# An antibody Fv against the Hpt protein of Catenovulum

Target, the Hpt protein or a domain of it: MSDVPVYDPNVLTSLIGDDQQSIQEYKSEFLKQCVPSLREIAAAFNKNDKTAVKEAAHYLKTSAKAVGALRCANRLQAIEDSALAEQRAELKQHITQLQTDIRDLKKEFR

Starting Fv: VH: EVQLQESGPSLVKPSQTLSLTCSVTGDSITNKLWSWIRKFPGNKLEYMGYISVAGSTSYHPSLKSRISITRDTSKNQYYLQLNSVTTEDTATYYCASNLGRVWGAGTTVTVSS VL: DIVLTQSPATLSVTPGDSVSLSCRASQSVFSNFHWYQQKSHESPRLLIKYASTRESGIPSRFSGSGSGTDFTLSINSVETEDFGMYFCQQAYFFKITFGGGTKLEIK

This is the structural model for those sequences.
């Protein structure tokens, strides 16, 4: 986790180029997804619904990869893996850390 | 003021390869993501795929086995190649920038014996 | 794949009427959602980007609203040049699909 960068700006620029308005639009759209997705993951965790946890984490992970939010993407992979392995304590730890990873991403997006 | 213009055959026989060219003016082809989109009879739109700034490609899953998108930076053009066409590939083909921000005029391709 | 369902399929109206076109996504696309117009014998043109932002040069009678799964294009006081096809598009992080279209036609 600590070896993975928070944000790789080259992911978006290698796709769409240096249009700063478009880059900011994709960054903003990802951050809009983070709050409801985290809420959905937490709710599924509280219901002990491992499939719903995995599916919600996968959906956010796909978007994280597309915008270059690499640490978030790796965290979400760990959430999927922990949910499927039914490692509830580890899963809870990863969900808590995802909040920090999103906060760190917001700082990198500045 | 990016402008896109499609060119290529209007008639292609089944089992042949459809090849189209998009000529771009007003920007360098390496500065943007470029797309191919088609409209079937009956007004259904299908996003076919793109070539990115870095030159990587992404294709609609149903087309992945027979589609190719390439570019030539010296001519400021990018290309669609669709192999093994059938009558179901009859459509108007558009090139477009940035997933649909700006569209070319379109070229109608009929696949018929 | 995210399926976009547009309704109605056809709207028949008189110039001056105000109309709303609906598009629903099978799963949330947040605001990664766009509206296009295609008039007869023309290519599509972008009207509204990111659910509610008018593209430069688009008349103010066009507006968009919605987020998540439920989106609306509104045309206040339809003009004769507005007749044609309207398509919704979701572009949720480079995974693009289009709706089936709504035809706006003169009554």

The site is mostly helical. It includes a hydrophobic patch around Leu15 and Ile16, a stretch carrying Glu25, Tyr26 and Glu29, and a face running from Tyr59 to Ala66. Binder residues are marked VH or VL and numbered sequentially along each chain, while unmarked residues belong to the target.

All structures and binding outcomes here are computed, and none is measured. Each mutant is compared with the parent sequence, the best design up to that point.

## The hydrophobic patch and the glutamates

Problem: Say whether VH Leu33→Met with VL Ser31→Asn hurts or helps predicted binding.

Solution: It hurts badly. In CDR-H1, the branched VH Leu33 covers Leu15 and Ile16, whereas methionine reaches only Leu15. In CDR-L1, VL Ser31 has a backbone hydrogen bond with Glu29, while asparagine merely grazes Glu29 and Lys32. Either loss could be responsible.

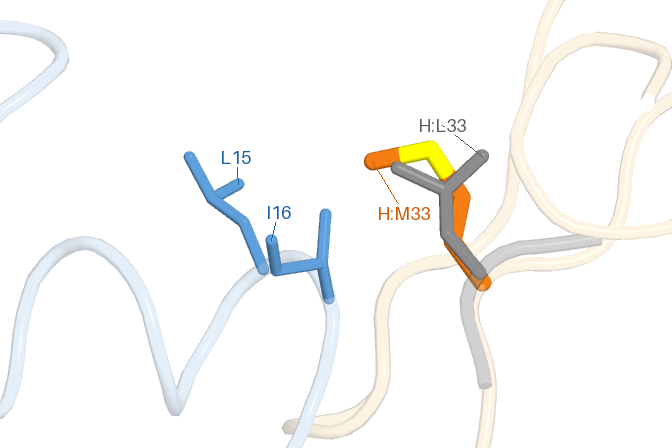
VH Leu33→Met beside Leu15 and Ile16, with the old side chain gray, the new one orange and target residues blue. Dashes in these pictures mark polar contacts in a single prediction; the text counts only contacts that most of the models share.

Problem: If the binder carried VH Tyr50→Lys and VH Arg101→Tyr, would its predicted binding get stronger?

Solution: No, it would weaken sharply. VH Tyr50 in CDR-H2 rests against Leu15, and VH Arg101 in CDR-H3 forms a salt bridge with Glu25. Neither replacement holds a steady contact. Lysine is a poor partner for leucine, and tyrosine offers glutamate no positive charge.

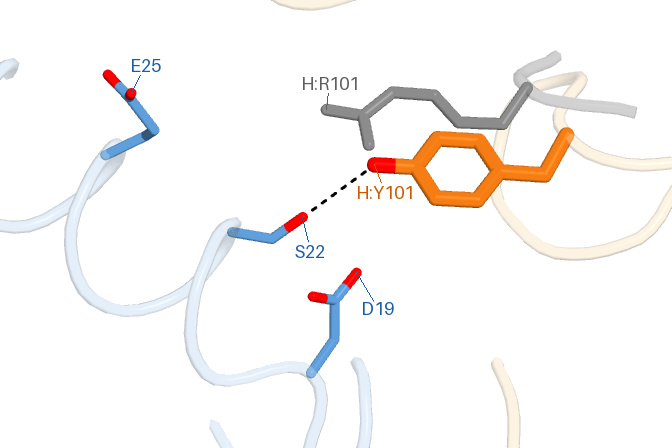
VH Arg101→Tyr with Asp19, Ser22 and Glu25.

Problem: Does combining VH Val53→Ala, VH Ser56→Asp, VL Phe30→Tyr and VL Asn32→Phe make the modelled binder stick better?

Solution: No, predicted binding stays roughly where it was. In CDR-H2, VH Ala53 keeps a backbone hydrogen bond to Leu15 but loses the one to Ser14, and VH Asp56 gives up serine's faint touch on Leu15. In CDR-L1, VL Tyr30 adds contact with Tyr59 and a hydrogen bond to Ser37. VL Phe32 still meets Glu29, but the backbone hydrogen bonds to that glutamate disappear. Gains and losses may cancel.

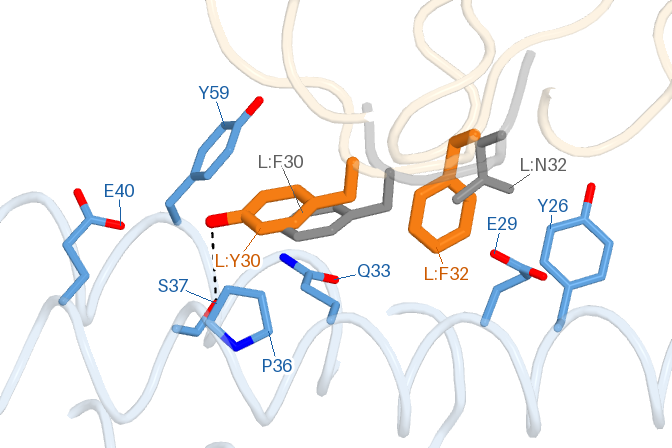
VL Phe30→Tyr and VL Asn32→Phe with Glu29, Gln33, Pro36, Ser37 and Tyr59.

## CDR-H2 and the stretch from Ser14 to Gly17

Problem: Does the mutant with VH Asn31→Tyr and VH Val53→Leu weaken or strengthen the predicted association?

Solution: It weakens it greatly. In the parent, VH Asn31 of CDR-H1 only brushes Ile16 and Gly17. VH Val53 nestles against Leu15, Ile16 and Gly17, making backbone hydrogen bonds to Ser14 and Leu15. Larger side chains might crowd this close approach, but the mutant cannot be placed reliably, so its contacts are unknown.

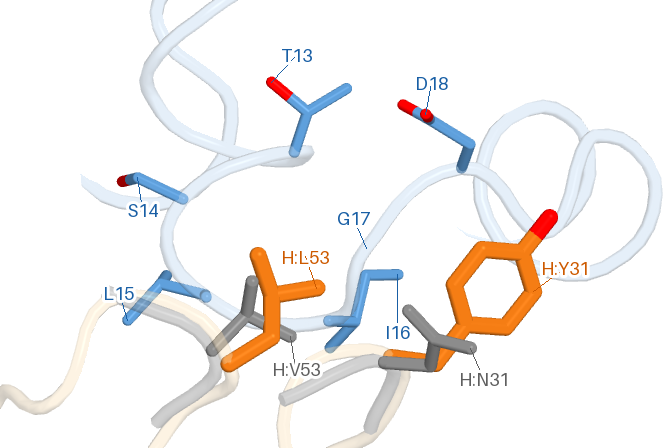
VH Val53→Leu and VH Asn31→Tyr, laid onto the parent's pose, with Thr13 through Asp18.

Problem: Say whether VH Val53→Pro with VL Phe30→Leu hurts or helps predicted binding.

Solution: It hurts a great deal. Proline has no backbone NH and could disturb the hydrogen bonding at VH 53. Leucine removes the ring that VL Phe30 lays against Gln33 and Pro36. With no trustworthy model of this complex, both explanations remain guesses.

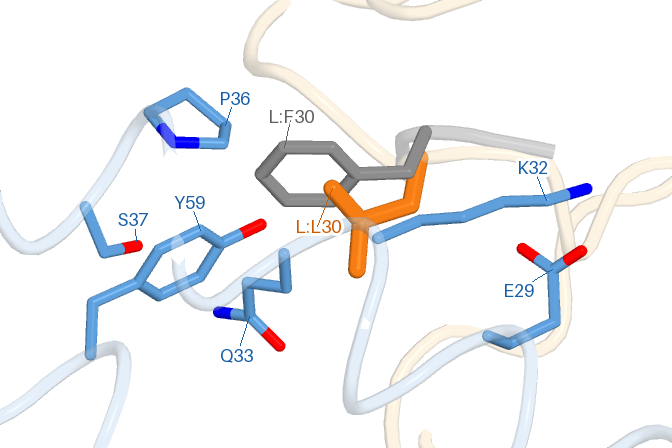
VL Phe30→Leu, laid onto the parent's pose, near Gln33, Pro36 and Tyr59.

Problem: If the binder carried VH Tyr50→Val, VH Val53→Ile, VL Asn32→Thr and VL Tyr92→Arg, would its predicted binding get stronger?

Solution: No, it would be far weaker. The first two substitutions alter residues lying on Leu15, and the third alters a partner of Glu29. The last removes a CDR-L3 tyrosine that hydrogen-bonds to Gln33 and Ser63 and leans on Tyr59. The mutant's placement is too uncertain to reveal which matters.

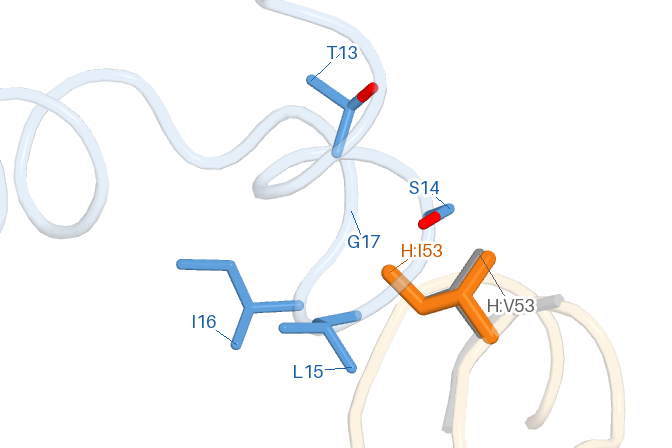
VH Val53→Ile, laid onto the parent's pose, with Thr13 through Gly17.

## The VL loops across the helices

Problem: Does VH Arg101→Lys with VL Tyr50→Trp make the modelled binder stick better?

Solution: No, predicted binding is about the same. Lysine keeps the charge but loses the salt bridge to Glu25. In CDR-L2, VL Trp50 covers Glu25 and Glu29 as tyrosine does, and also reaches Tyr26 and hydrogen-bonds to Glu25. The larger ring may compensate, so the salt bridge seems dispensable in this setting.

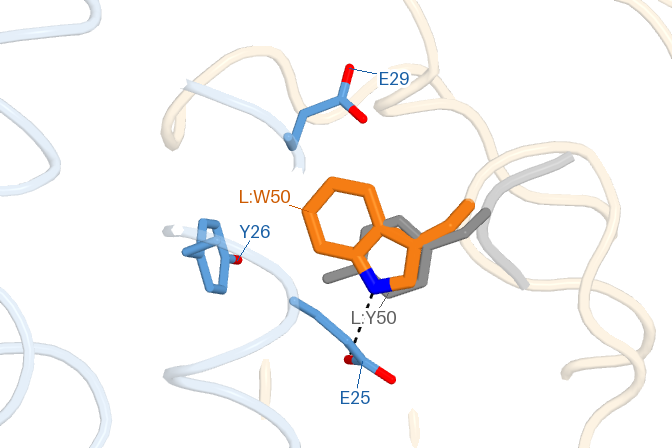
VL Tyr50→Trp with Glu25, Tyr26 and Glu29.

Problem: Does the mutant with VH Leu33→Trp, VL Asn32→Thr, VL Tyr92→Gln and VL Phe94→Arg weaken or strengthen the predicted association?

Solution: It weakens it severely, and the binder sits differently. VL Phe94 in CDR-L3 normally lies among Leu12, Leu15, Ile16, Tyr26 and Ala66, a greasy pocket ill suited to a charge. Arginine ends up against Thr62 instead. VH Trp33 shifts to Ser14 and Leu15, VL Thr32 moves to Ile16, and VL Gln92 just grazes Tyr26.

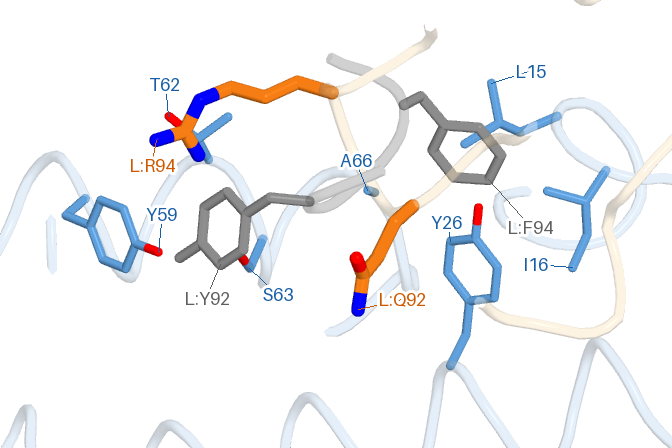
VL Phe94→Arg and VL Tyr92→Gln with Leu15, Ile16, Tyr26, Tyr59 and Thr62.

Problem: Say whether combining VH Ser52→Thr, VL Phe30→Tyr, VL Phe33→Leu and VL Tyr92→Leu hurts or helps predicted binding.

Solution: It helps, and this mutant becomes the parent sequence. VH Thr52 stays on Leu15 but drops serine's hydrogen bond to the Ser14 backbone. VL Leu92 keeps Tyr59 while giving up the hydrogen bonds to Gln33 and Ser63. VL Tyr30 and VL Phe93 now reach Tyr59 too, and VL 33 has no steady target contact before or after. Better packing around Tyr59 may outweigh the lost bonds, though no substitution is tested alone.

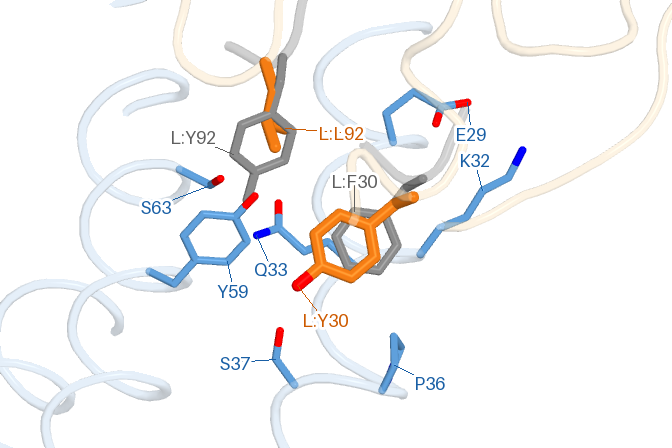
VL Phe30→Tyr and VL Tyr92→Leu with Gln33, Pro36, Tyr59 and Ser63.

Problem: If the binder carried VL Ser31→Asn and VL Phe94→Met, would its predicted binding get stronger?

Solution: No, it would weaken greatly. Asparagine preserves the hydrogen bond to Glu29, but methionine makes no steady contact with the pocket that phenylalanine fills. VL Tyr50 also slips off Glu25. The emptied pocket is the likelier cause, suggesting that hydrophobicity needs the right shape too.

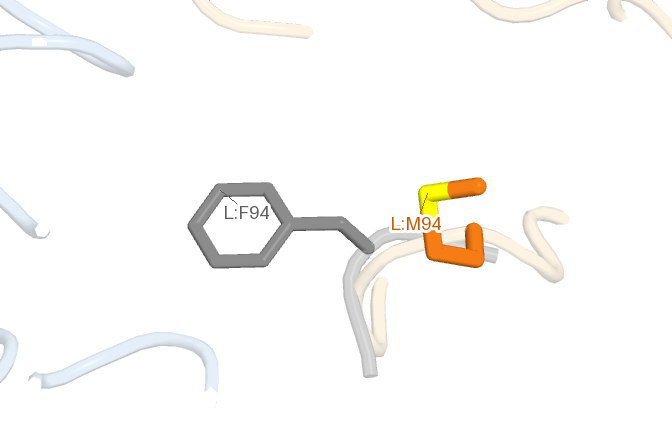
VL Phe94→Met, with the parent laid onto the mutant's pose and no target residue near enough to draw.

Problem: Does VL Tyr30→Ile with VL Phe94→Tyr make the modelled binder stick better?

Solution: No, predicted binding is much worse. VL Ile30 touches Lys32 and Gln33 but abandons Pro36 and Tyr59. VL Tyr94 retains Leu15, Tyr26 and Ala66 while losing Leu12 and Ile16, perhaps because its hydroxyl fits the nonpolar pocket poorly.

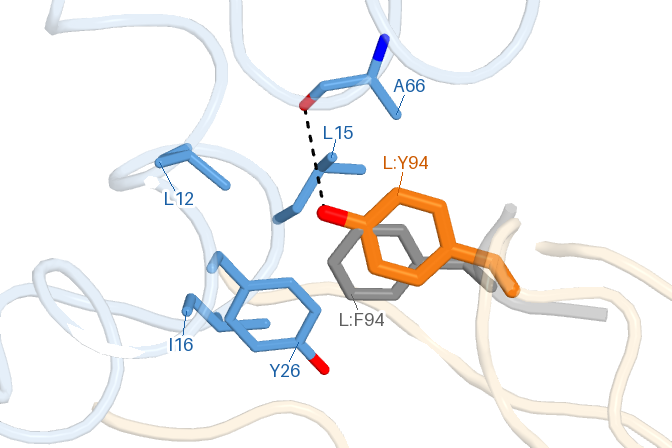
VL Phe94→Tyr with Leu12, Leu15, Ile16, Tyr26 and Ala66.

Problem: Does the mutant with VL Asn32→Asp and VL Glu55→Leu weaken or strengthen the predicted association?

Solution: It strengthens it, and both substitutions join the parent sequence. VL Asn32 by now only skims Glu29, and aspartate has no steady contact. VL 55 in CDR-L2 has none in either form, and VL Ser31 loses its hydrogen bond to Glu29. The contacts do not explain this gain.

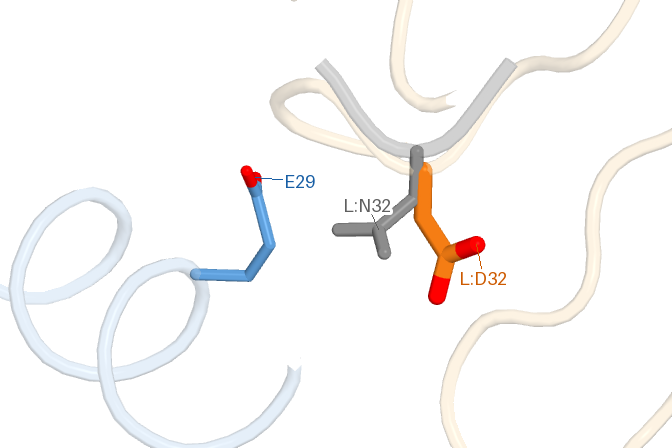
VL Asn32→Asp near Glu29.

## CDR-L3 and the surrounding loops

Problem: Say whether VH Thr52→Ser with VL Leu92→Phe hurts or helps predicted binding.

Solution: It hurts heavily. Serine restores the hydrogen bond to Ser14, and VL Phe92 touches Gln33 as well as Tyr59. However, VL Phe93 loses Tyr59 and VL Phe94 loses Ala66. The added ring may unsettle its neighbours, although the serine could also contribute.

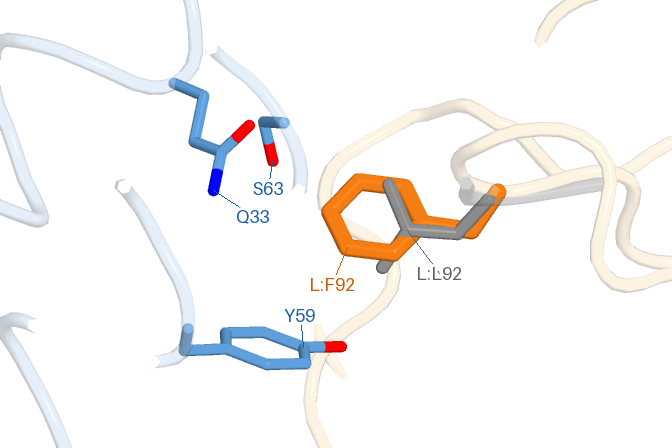
VL Leu92→Phe with Gln33, Tyr59 and Ser63.

Problem: If the binder carried VH Asn98→His and VL Ser31→Thr, would its predicted binding get stronger?

Solution: Yes, it would, and this mutant is the new parent sequence. In CDR-H3, VH Asn98 hardly reaches Ile16, whereas histidine rests on it and hydrogen-bonds to Tyr26. A polar ring plausibly suits this edge of the hydrophobic patch. VL Thr31 turns a faint contact with Glu29 into a hydrogen bond, so either change may help.

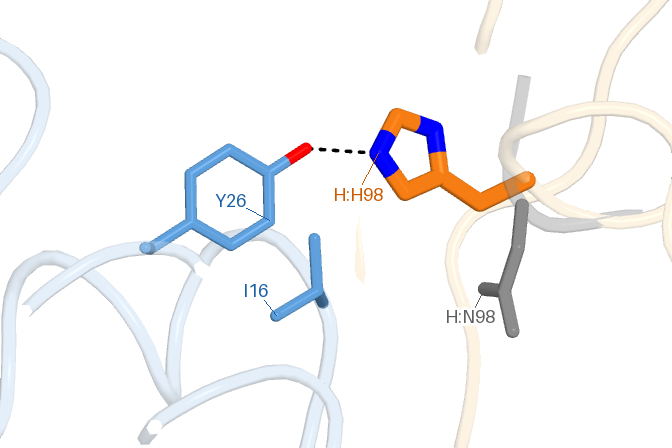
VH Asn98→His with Ile16 and Tyr26.

Problem: Does VH Thr52→Ser with VL Phe93→Val make the modelled binder stick better?

Solution: No, predicted binding is far worse. VL Phe93 spans Tyr59, Thr62 and Ser63. The shorter valine keeps Thr62 and Ser63 and touches Ala66, but loses Tyr59. Once again, serine's restored hydrogen bond to Ser14 fails to rescue the mutant.

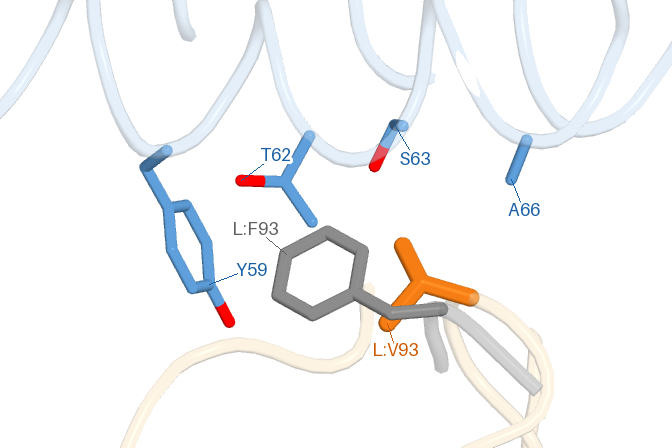
VL Phe93→Val with Tyr59, Thr62, Ser63 and Ala66.

Problem: Does the mutant with VH Arg101→Lys, VL Tyr30→Pro, VL Tyr50→Phe and VL Phe93→Ile weaken or strengthen the predicted association?

Solution: It weakens it. VL Pro30 loses Pro36, Tyr59 and the parent's hydrogen bond to Ser37, and VL Ile93 also lets go of Tyr59. VH Lys101 trades Glu25 for a salt bridge with Asp19 and a hydrogen bond to Ser22, while VL Phe50 adds Tyr26. These new contacts may soften the cost of uncovering Tyr59.

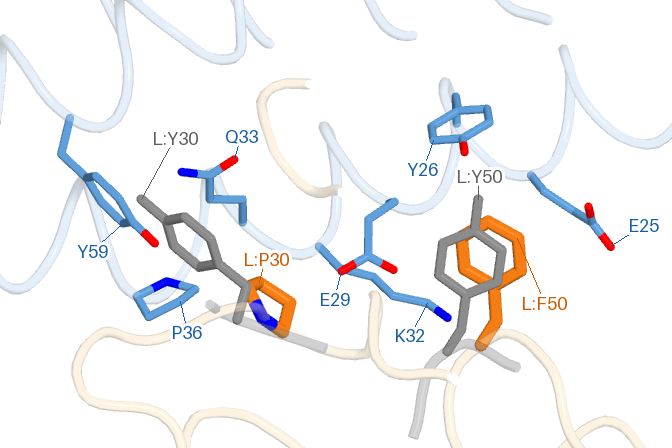
VL Tyr30→Pro and VL Tyr50→Phe with Glu25, Tyr26, Glu29, Gln33, Pro36 and Tyr59.

Problem: Say whether combining VH Ala54→Gln, VL Thr31→Tyr, VL Lys49→Arg and VL Phe93→Val hurts or helps predicted binding.

Solution: It hurts by a wide margin. VH Gln54 in CDR-H2 keeps the backbone hydrogen bond to Ser14, and VL Arg49 in the framework keeps lysine's salt bridge to Glu25. The likelier culprits are VL Tyr31, which forfeits the hydrogen bond to Glu29, and VL Val93, which again misses Tyr59.

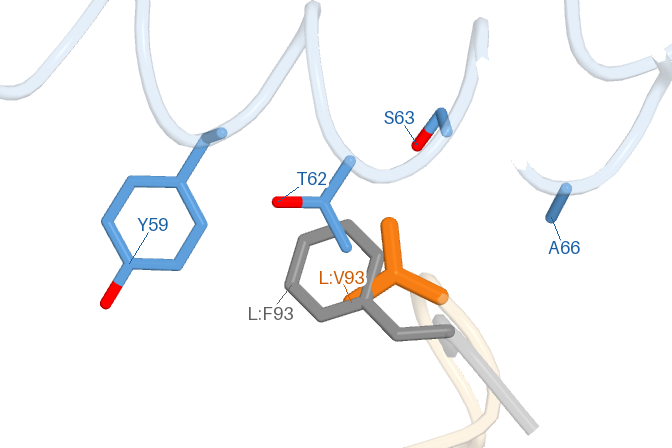
VL Phe93→Val with Tyr59, Thr62, Ser63 and Ala66.

## The whole interface

The best design carries VH Ser52→Thr and Asn98→His, together with VL Phe30→Tyr, Ser31→Thr, Asn32→Asp, Phe33→Leu, Glu55→Leu and Tyr92→Leu. It is predicted to bind far better than the start, and its interface is modelled with confidence.

Final Fv: VH: EVQLQESGPSLVKPSQTLSLTCSVTGDSITNKLWSWIRKFPGNKLEYMGYITVAGSTSYHPSLKSRISITRDTSKNQYYLQLNSVTTEDTATYYCASHLGRVWGAGTTVTVSS VL: DIVLTQSPATLSVTPGDSVSLSCRASQSVYTDLHWYQQKSHESPRLLIKYASTRLSGIPSRFSGSGSGTDFTLSINSVETEDFGMYFCQQALFFKITFGGGTKLEIK

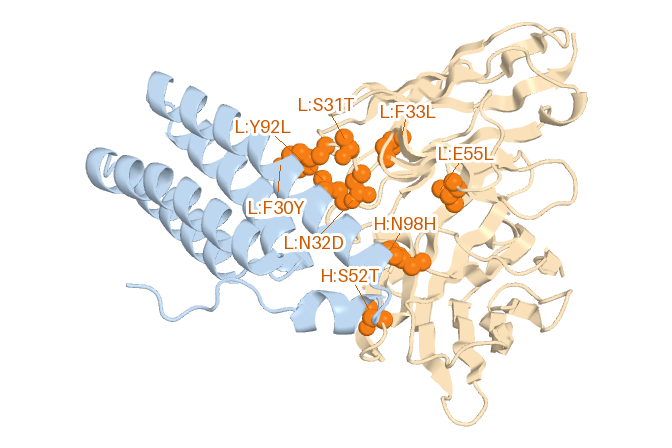
The final complex, with the target pale blue, the binder pale orange and the changed side chains as orange spheres.

What does this target want? Because the substitutions come in groups, preferences at single positions are inferences. On the Leu15–Ile16 patch, the predictions favor phenylalanine at VL 94, leucine at VH 33, threonine at VH 52 and histidine at VH 98. They also favor a small residue such as valine at VH 53, where the CDR-H2 backbone pairs with the target's.

Around Tyr59, they favor close packing by VL Tyr30, VL Leu92 and VL Phe93. At the glutamates, they favor a small hydrogen-bonding residue at VL 31, an aromatic ring at VL 50, and positive charges at VL 49 and VH 101, though the latter's salt bridge can be spared.

The predictions argue against replacing VL Phe94, even with tyrosine or methionine, against putting proline or anything larger than valine at VH 53, and against removing the aromatic rings at VL 30 and VL 93.